Client: What is the target?

Consultant: It is an SMI1/KNR4 family protein from Pseudoxanthomonas winnipegensis, possibly just one domain of it.

Client: Here is the target sequence: MQNDPRIADLRRRRDETLKAEENNVLRREHGPKLVQALSAATKYDLNIESFDVGKFPPFSLDWNGKLEDAGGLVKAYVNEEEVRSLLFCMERRSSCADGYVGILNNDYLGLSLVTGLSLQGMVESAQRSEDSVVFYPEGGEGAVVVDYYPSSPGDGYSVLVQGGKMIELFKECFVD

And here is the starting design, a 76-residue minibinder: SVSYALRRFIRLLRKLQQEGTYDEYKLLVKHRIDILEDADASDETIRLAYRWLDSDDDDERERVLEALEAEAEELS

Modelled complex:
């Protein structure tokens, strides 16, 4: 059976429309809770209207399917006390608190530009969203990810830092 | 990251089973299966994920989730 290029194009556009409609539903139903969770990292209430689903991440995270193989700085399966201590150390060394925040691999909420991001607040954001919170500092020089694992007896957190300048800034916090 | 995406997927499913909120979250589960496909999860993993999504049987969903957990353990 020969595929008509015009028919294939119409199917693709229908599928894109259905996906966009599904994302609108997801954004309406779940977006407000995620925005409230992310607001824990900014010391002010974020507005869902500031989240842009069309914004490409300003830094491409590089990993191959295992956290240990991601490169950069990684702490995995640490408890709440340890993750809070780590993010406190990082925040004291941070020179940039402006950039983009969002939920990693989330295409129905998108990214929001923020000012005065609190790295310590990212722990709270991860807890409340039960998801992976990502911050991309202004300038596209790297990323910080804080993830939360609530379903395990060893419930814990992971922190990933990528980007050469950020790695240099935070590497002493990862030495234990 | 297949292992990372799968572990996050399993976490979502366990939460939904504990809370009994299947119908409200079917679209979110489908979205997470798309993420698994983008991460190059195996055909068997994807079949199991859709079986969980399409099932109306709590016992079947639990067996499927146990199988997914076993796959995640092997990948770690």
């Amino acid at each position: 059976m020969q595929n008509d290029p015009r028919i294939a194009d119409l199917r693709r556009r229908r599928d894109e429309t259905l996906k966009a409609e599904e994302n609108n539903v997801l954004r309406r139903e779940h977006g407000p809770k995620l925005v409230q969770a992310l607001s824990a990292a900014t010391k002010y209430d974020l507005n869902i209207e500031s989240f842009d689903v069309g914004k490409f991440p300003p830094f491409s995270l590089d990993w191959n399917g295992k956290l240990e193989d991601a490169g950069g700085l990684v702490k995995a399966y640490v408890n709440e006390e340890e993750v809070r201590s780590l993010l406190f150390c990082m925040e004291r060394r941070s020179s940039c608190a402006d950039g983009y925040v969002g939920i990693l691999n989330n295409d129905y909420l998108g990214l929001s530009l923020v000012t005065g991001l609190s790295l310590q607040g990212m722990v709270e954001s991860a807890q409340r969203s039960e998801d992976s919170v990502v911050f991309y500092p202004e300038g596209g020089e790297g990323a910080v990810v804080v993830d939360y694992y609530p379903s395990s007896p060893g419930d814990g957190y992971s922190v990933l830092v990528q980007g050469g300048k950020m790695i240099e800034l935070f590497k002493e916090c990862f030495v234990d | 990251s297949v292992s990372y995406a799968l572990r996050r997927f399993i976490r979502l499913l366990r939460k939904l089973q504990q809370e009994g909120t299947y119908d409200e979250y079917k679209l979110l589960v489908k979205h997470r299966i798309d993420i698994l496909e983008d991460a190059d999860a195996s055909d068997e993993t994807i079949r199991l994920a859709y079986r969980w999504l399409d099932s109306d049987d709590d016992d079947e969903r639990e067996r499927v989730l146990e199988a997914l957990e076993a796959e995640a353990e092997e990948l770690s």

What is the site like?

Consultant: It includes a helical stretch of the target around L26, loop residues such as D107, E130 and D131, and strand residues such as D147 and Y149. The starting design has no reliable placement on the target. Every structure and binding effect here is computed, not measured.

Client: Each trial mutates the parent sequence, the best design so far. What does I35K do, in the binder's second helix?

Consultant: With no settled pose, I35 has no contacts to describe. The mutant is predicted to bind more tightly and becomes the parent sequence. K35 forms a salt bridge with target D107, and that charge pair probably helps locate the helix.

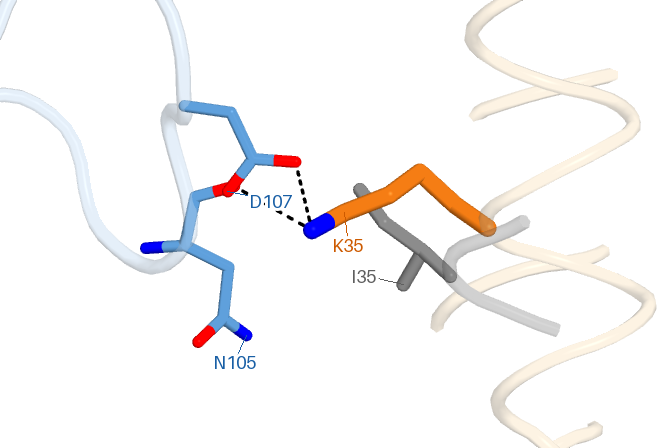
I35K beside target N105 and D107, with the old side chain gray, the new one orange and target residues blue. These views use one predicted model apiece and draw its polar contacts as dashes; the discussion ignores those that don't recur across predictions.

Client: What about H31Y, one turn earlier?

Consultant: H31 rests against target L26 and D107. The mutation brings a predicted gain and is carried forward. Y31 keeps those contacts, reaches target Y108 and hydrogen-bonds to the backbone of target N105 and D107. The longer ring seems to fill the space while offering its hydroxyl to the loop.

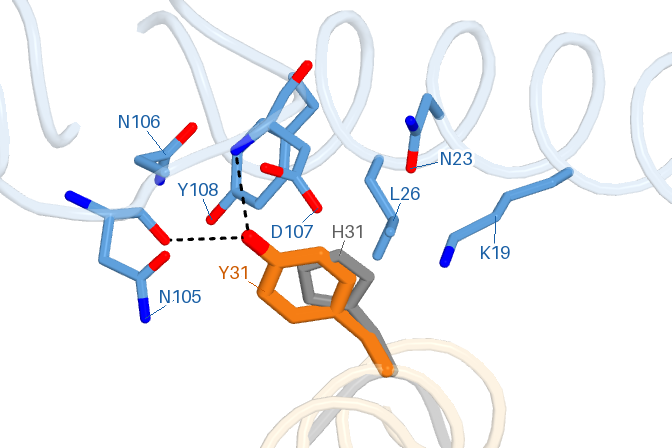
H31Y among target residues including L26, N105, D107 and Y108.

Client: And K35L?

Consultant: K35 hydrogen-bonds to target N105, including its backbone, and pairs with target D107. Leucine gives a large predicted loss, so K35 stays. The binder no longer has a dependable pose, plausibly because leucine, like the original isoleucine, offers neither charge nor hydrogen bonds.

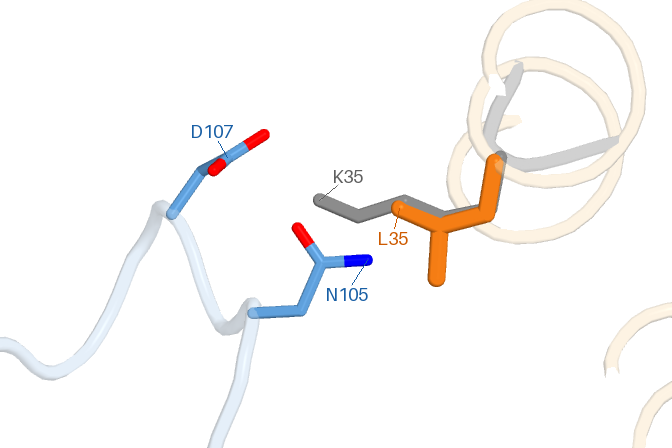
K35L with target N105 and D107.

Client: How does E24D fare?

Consultant: E24, in a binder loop, only grazes target E29. Predicted binding is essentially unchanged, and the parent sequence stands. D24 brushes target E29 and H30, so shortening this peripheral acid appears to matter little.

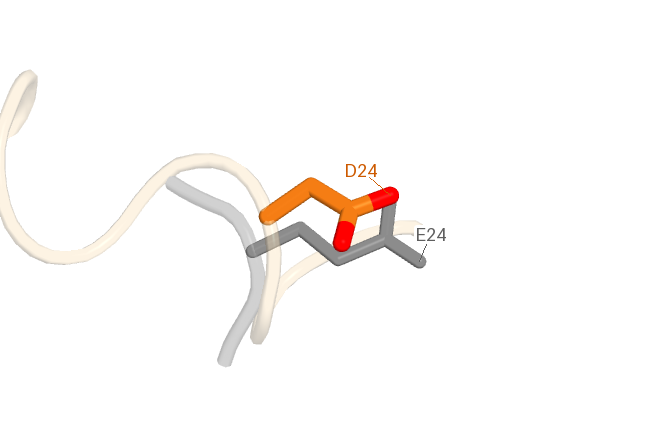
E24D, with no target residue near enough to be drawn.

Client: What happens with S1Y, at the binder's N-terminus?

Consultant: S1 makes backbone-to-backbone hydrogen bonds with target N64 and G65 and touches target K66. The prediction is about level, so serine remains. Y1 lies against target W63 and N64 instead, perhaps exchanging one modest hold for another.

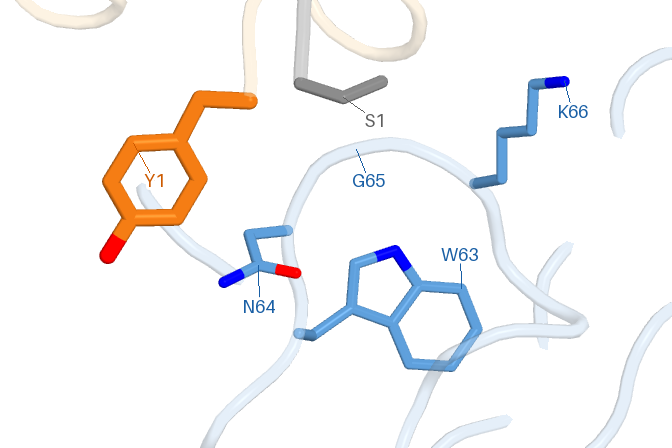
S1Y near target W63, N64, G65 and K66.

Client: What does R8G do, in the first helix?

Consultant: R8 forms salt bridges with target D131 and D147 and hydrogen-bonds to the backbone of target E130. The mutant is predicted to bind far more weakly and is dropped. G8 makes no lasting contact, and binder Y4 loses its hydrogen bond to target S132. Removing a positive charge from this acidic patch is the likely cost, and glycine may also loosen the helix.

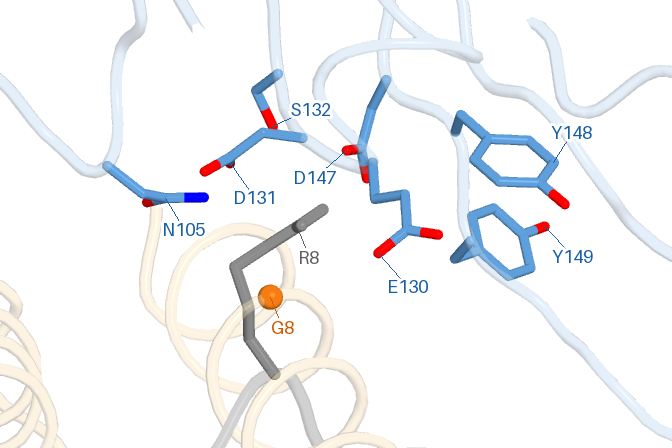
R8G with target residues including E130, D131, S132 and D147.

Client: And K35W?

Consultant: It replaces the lysine that engages target N105 and D107. The result is a predicted loss, and lysine is retained. W35 leans on target N105 but cannot form the salt bridge. As with leucine, hydrophobic bulk seems a poor substitute for charge.

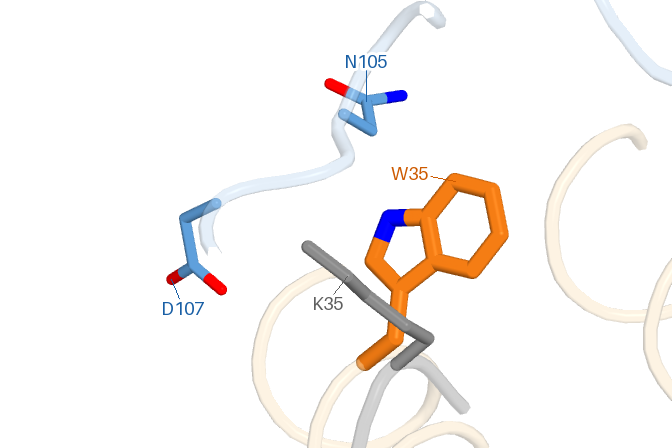
K35W beside target N105 and D107.

Client: What about L27Y, in the second helix?

Consultant: L27 sits against E22, V25 and L26 on the target's helix. Tyrosine is predicted to bind more weakly and is not kept. Y27 still meets target V25 and L26 but not target E22, which also loses its salt bridge with binder K30. The ring may fit this surface less well than leucine.

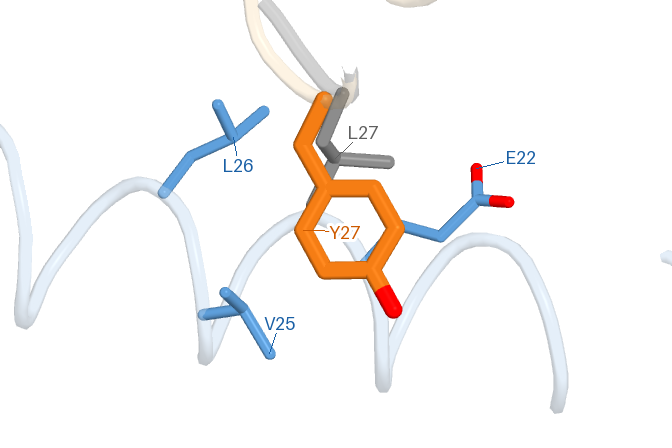
L27Y against target E22, V25 and L26.

Client: How does R7E turn out?

Consultant: R7, in the first helix, lies against target Y149 and shares a hydrogen bond with it involving backbone. Predicted binding hardly moves, so the parent sequence holds. E7 loses the bond but still rests on that tyrosine. Since reversing the charge is tolerated, packing probably matters more here.

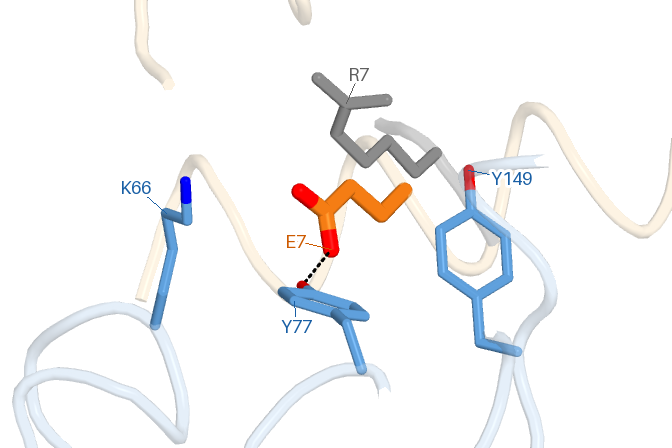
R7E near target K66, Y77 and Y149.

Client: And R8K?

Consultant: This is the arginine that bridges to target D131 and D147. No appreciable change is predicted, and R8 stays. K8 keeps only the salt bridge with target D131. Set beside glycine, this suggests that positive charge is the main requirement.

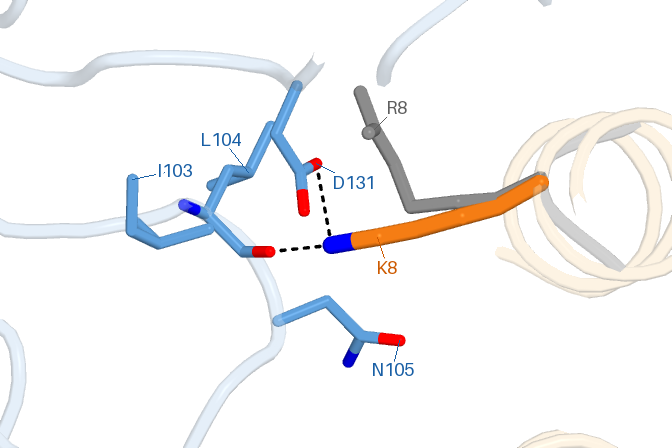
R8K with target I103, L104, N105 and D131.

Client: What do Q18R and R32L do together?

Consultant: Q18, in the first helix, has no persistent contact, while R32, in the second, pairs with target D131. Together they give a predicted gain, and both enter the parent sequence. R18 forms a salt bridge with target E130, and L32 makes no stable contact. Binder R8 moves its hydrogen bond from the backbone of target E130 to that of target N105, while binder R11 takes up the E130 backbone. The new bridge or this rearrangement could be responsible, but neither mutation is tested alone.

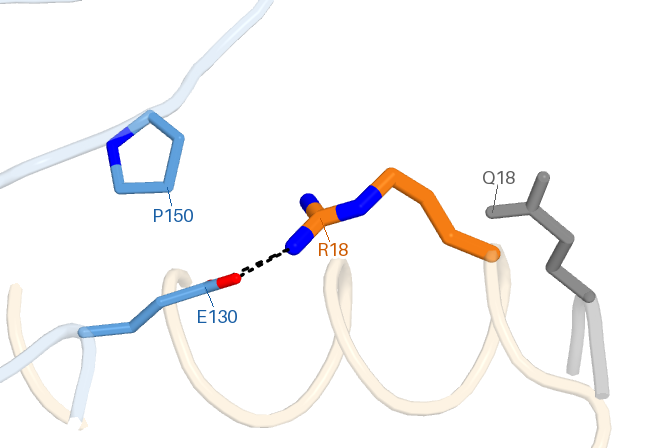
Q18R near target E130 and P150.

Client: What about E19H, next door?

Consultant: E19, also in the first helix, has no consistent contact with the target. Histidine is predicted to bind much more weakly and is discarded. H19 finds no partner either, but the pose shifts: binder K15 and R18 lose touch with target E130, and binder Y25 with target K33. The contacts at position 19 do not explain the shift.

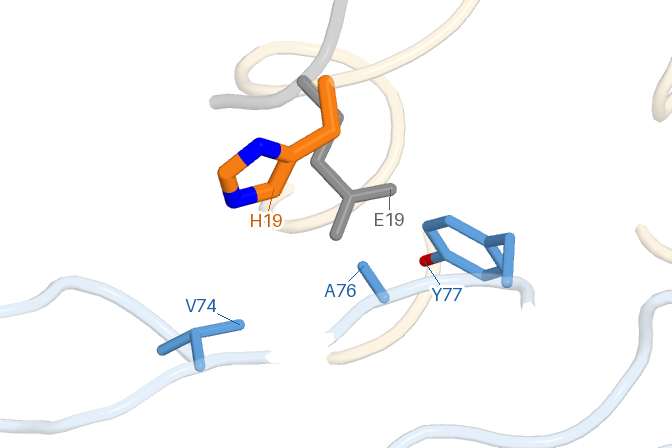
E19H with target V74, A76 and Y77.

Client: And R7Y?

Consultant: In the current parent sequence, R7 simply rests on target Y149. The mutant is predicted to bind more tightly and is adopted. Y7 nestles among target W63, Y77, D147 and Y149 and hydrogen-bonds to that aspartate. Its ring probably suits these aromatic neighbors better than arginine or glutamate does, with the hydroxyl serving the acid.

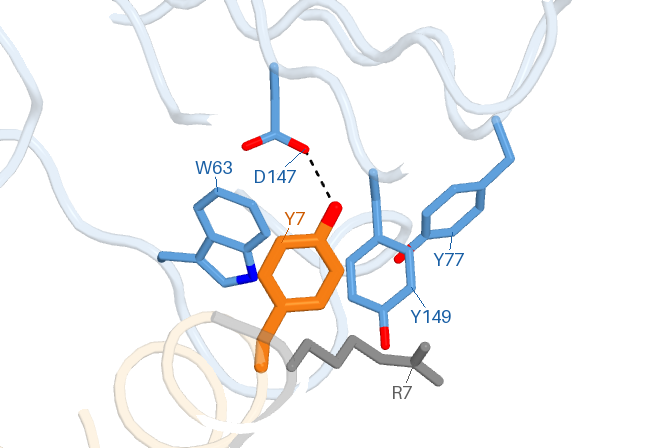
R7Y among target W63, Y77, D147 and Y149.

Client: How does L27F fare?

Consultant: L27 still touches target E22, V25 and L26. There is a predicted loss, so leucine remains. F27 meets the same residues, so the contacts alone give no explanation. With tyrosine also disfavored, the shape of a flat ring may be the difficulty.

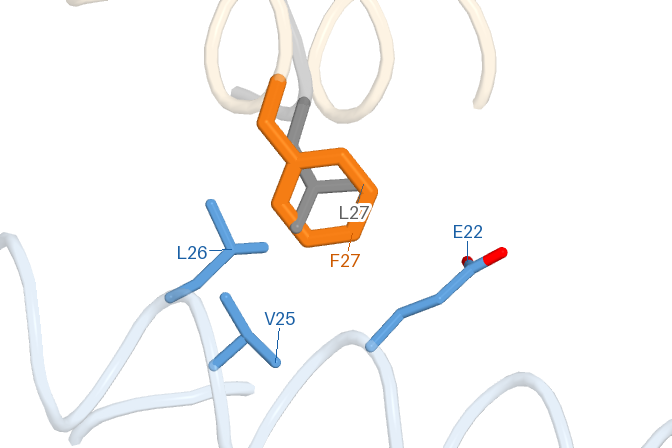
L27F against target E22, V25 and L26.

Client: What does R11K do, in the first helix?

Consultant: R11 forms salt bridges with target D131 and D147, hydrogen-bonds to the backbone of target E130 and Y148, and lies against target E130, D131 and Y149. The predicted loss is large, and arginine is kept. The mutant has no trustworthy pose. Arginine's broad guanidinium group can reach more partners at once than lysine's amine, which may matter in this sequence.

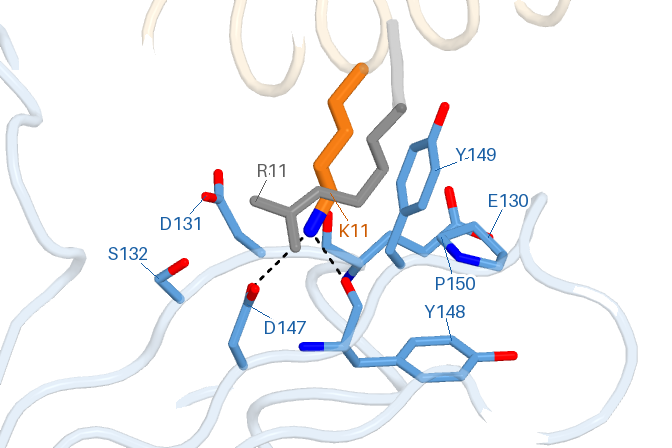
R11K with target residues including E130, D131, D147, Y148 and Y149.

Client: And R11K combined with Y25N?

Consultant: R11 has that same network, and Y25, in a binder loop, rests on target H30. The pair is predicted to bind about as well as the parent sequence, which stays in place. K11 keeps the salt bridge with target D147, the backbone bond to target Y148 and contact with target Y149, while N25 only skims target H30. Y25N thus appears to offset R11K, though its contacts do not show how. Lysine can evidently serve here in some contexts.

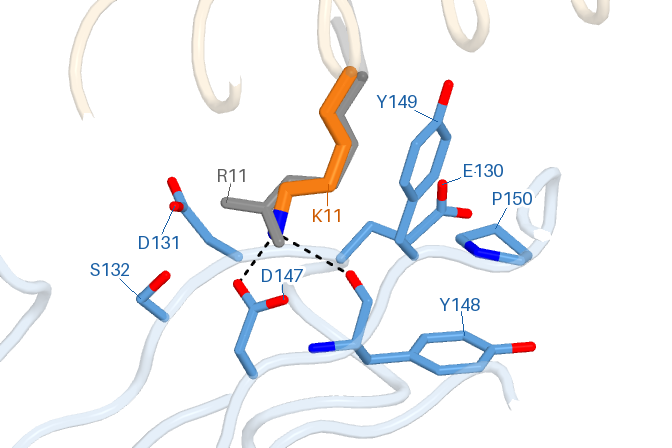
R11K, from the double mutant, near target E130, D131, D147, Y148 and Y149.

Client: What about R8E?

Consultant: R8 now hydrogen-bonds to the backbone of target N105. Glutamate is predicted to bind far more weakly and is not carried forward. No reliable pose remains. Glutamate cannot donate that bond and is probably repelled by the nearby target D131 and D147, consistent with the glycine and lysine results.

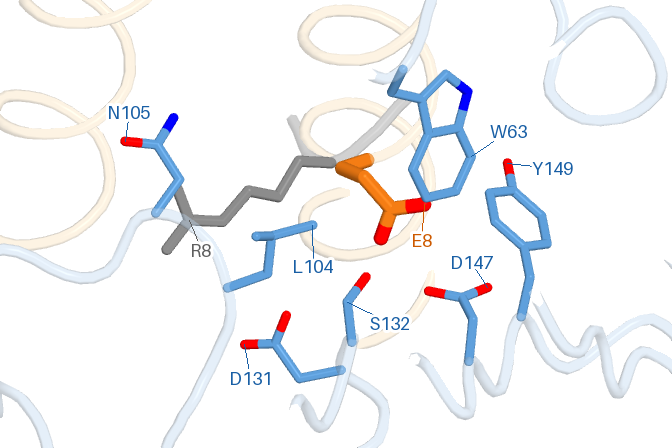
R8E with target residues including N105, D131, S132 and D147.

Client: Which design is best overall?

Consultant: The one carrying R7Y, Q18R, H31Y, R32L and I35K. It is predicted to bind far more tightly than the start, with a confidently modelled interface.

Its sequence is: SVSYALYRFIRLLRKLQREGTYDEYKLLVKYLIDKLEDADASDETIRLAYRWLDSDDDDERERVLEALEAEAEELS

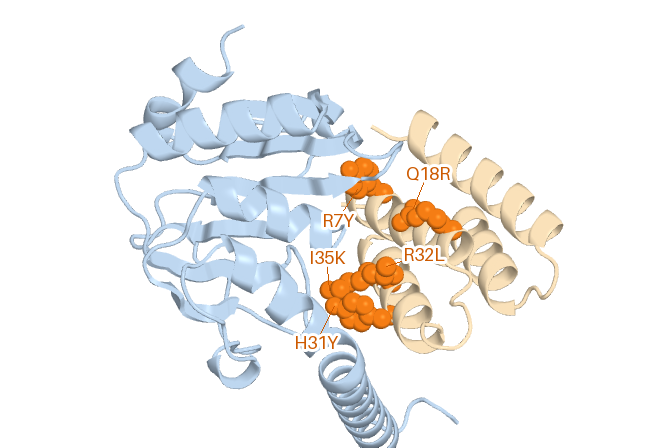
The whole final complex, with the target pale blue, the binder pale orange and side chains that differ from the start as orange spheres.

Client: So what does this target want from a binder?

Consultant: The predictions favor positive side chains facing its acidic patches, and tyrosines that both pack and hydrogen-bond. On the binder's first helix, that means arginine or lysine at 8 and preferably arginine at 11, which engages target D131 and D147. Binder R18 pairs with target E130, though its benefit is seen only alongside R32L. Tyrosine at binder position 7 suits the aromatic cluster of target W63, Y77 and Y149. Binder Y4 also touches target W63 and L104, but is never varied.

On the second helix, the predictions favor leucine at 27 against target V25 and L26, tyrosine at 31 against target L26, D107 and Y108, and lysine at 35 for target N105 and D107. Binder L28, also untested, adds packing nearby. Binder positions 1 and 24 tolerate the substitutions tried.

The predictions argue against glycine or glutamate at binder position 8, lysine at 11 as a lone change, aromatic rings at 27 and hydrophobic residues at 35. They also disfavor histidine at 19, even though binder E19 sits near the like charge of target E130, so a residue without a steady partner is not necessarily free to change.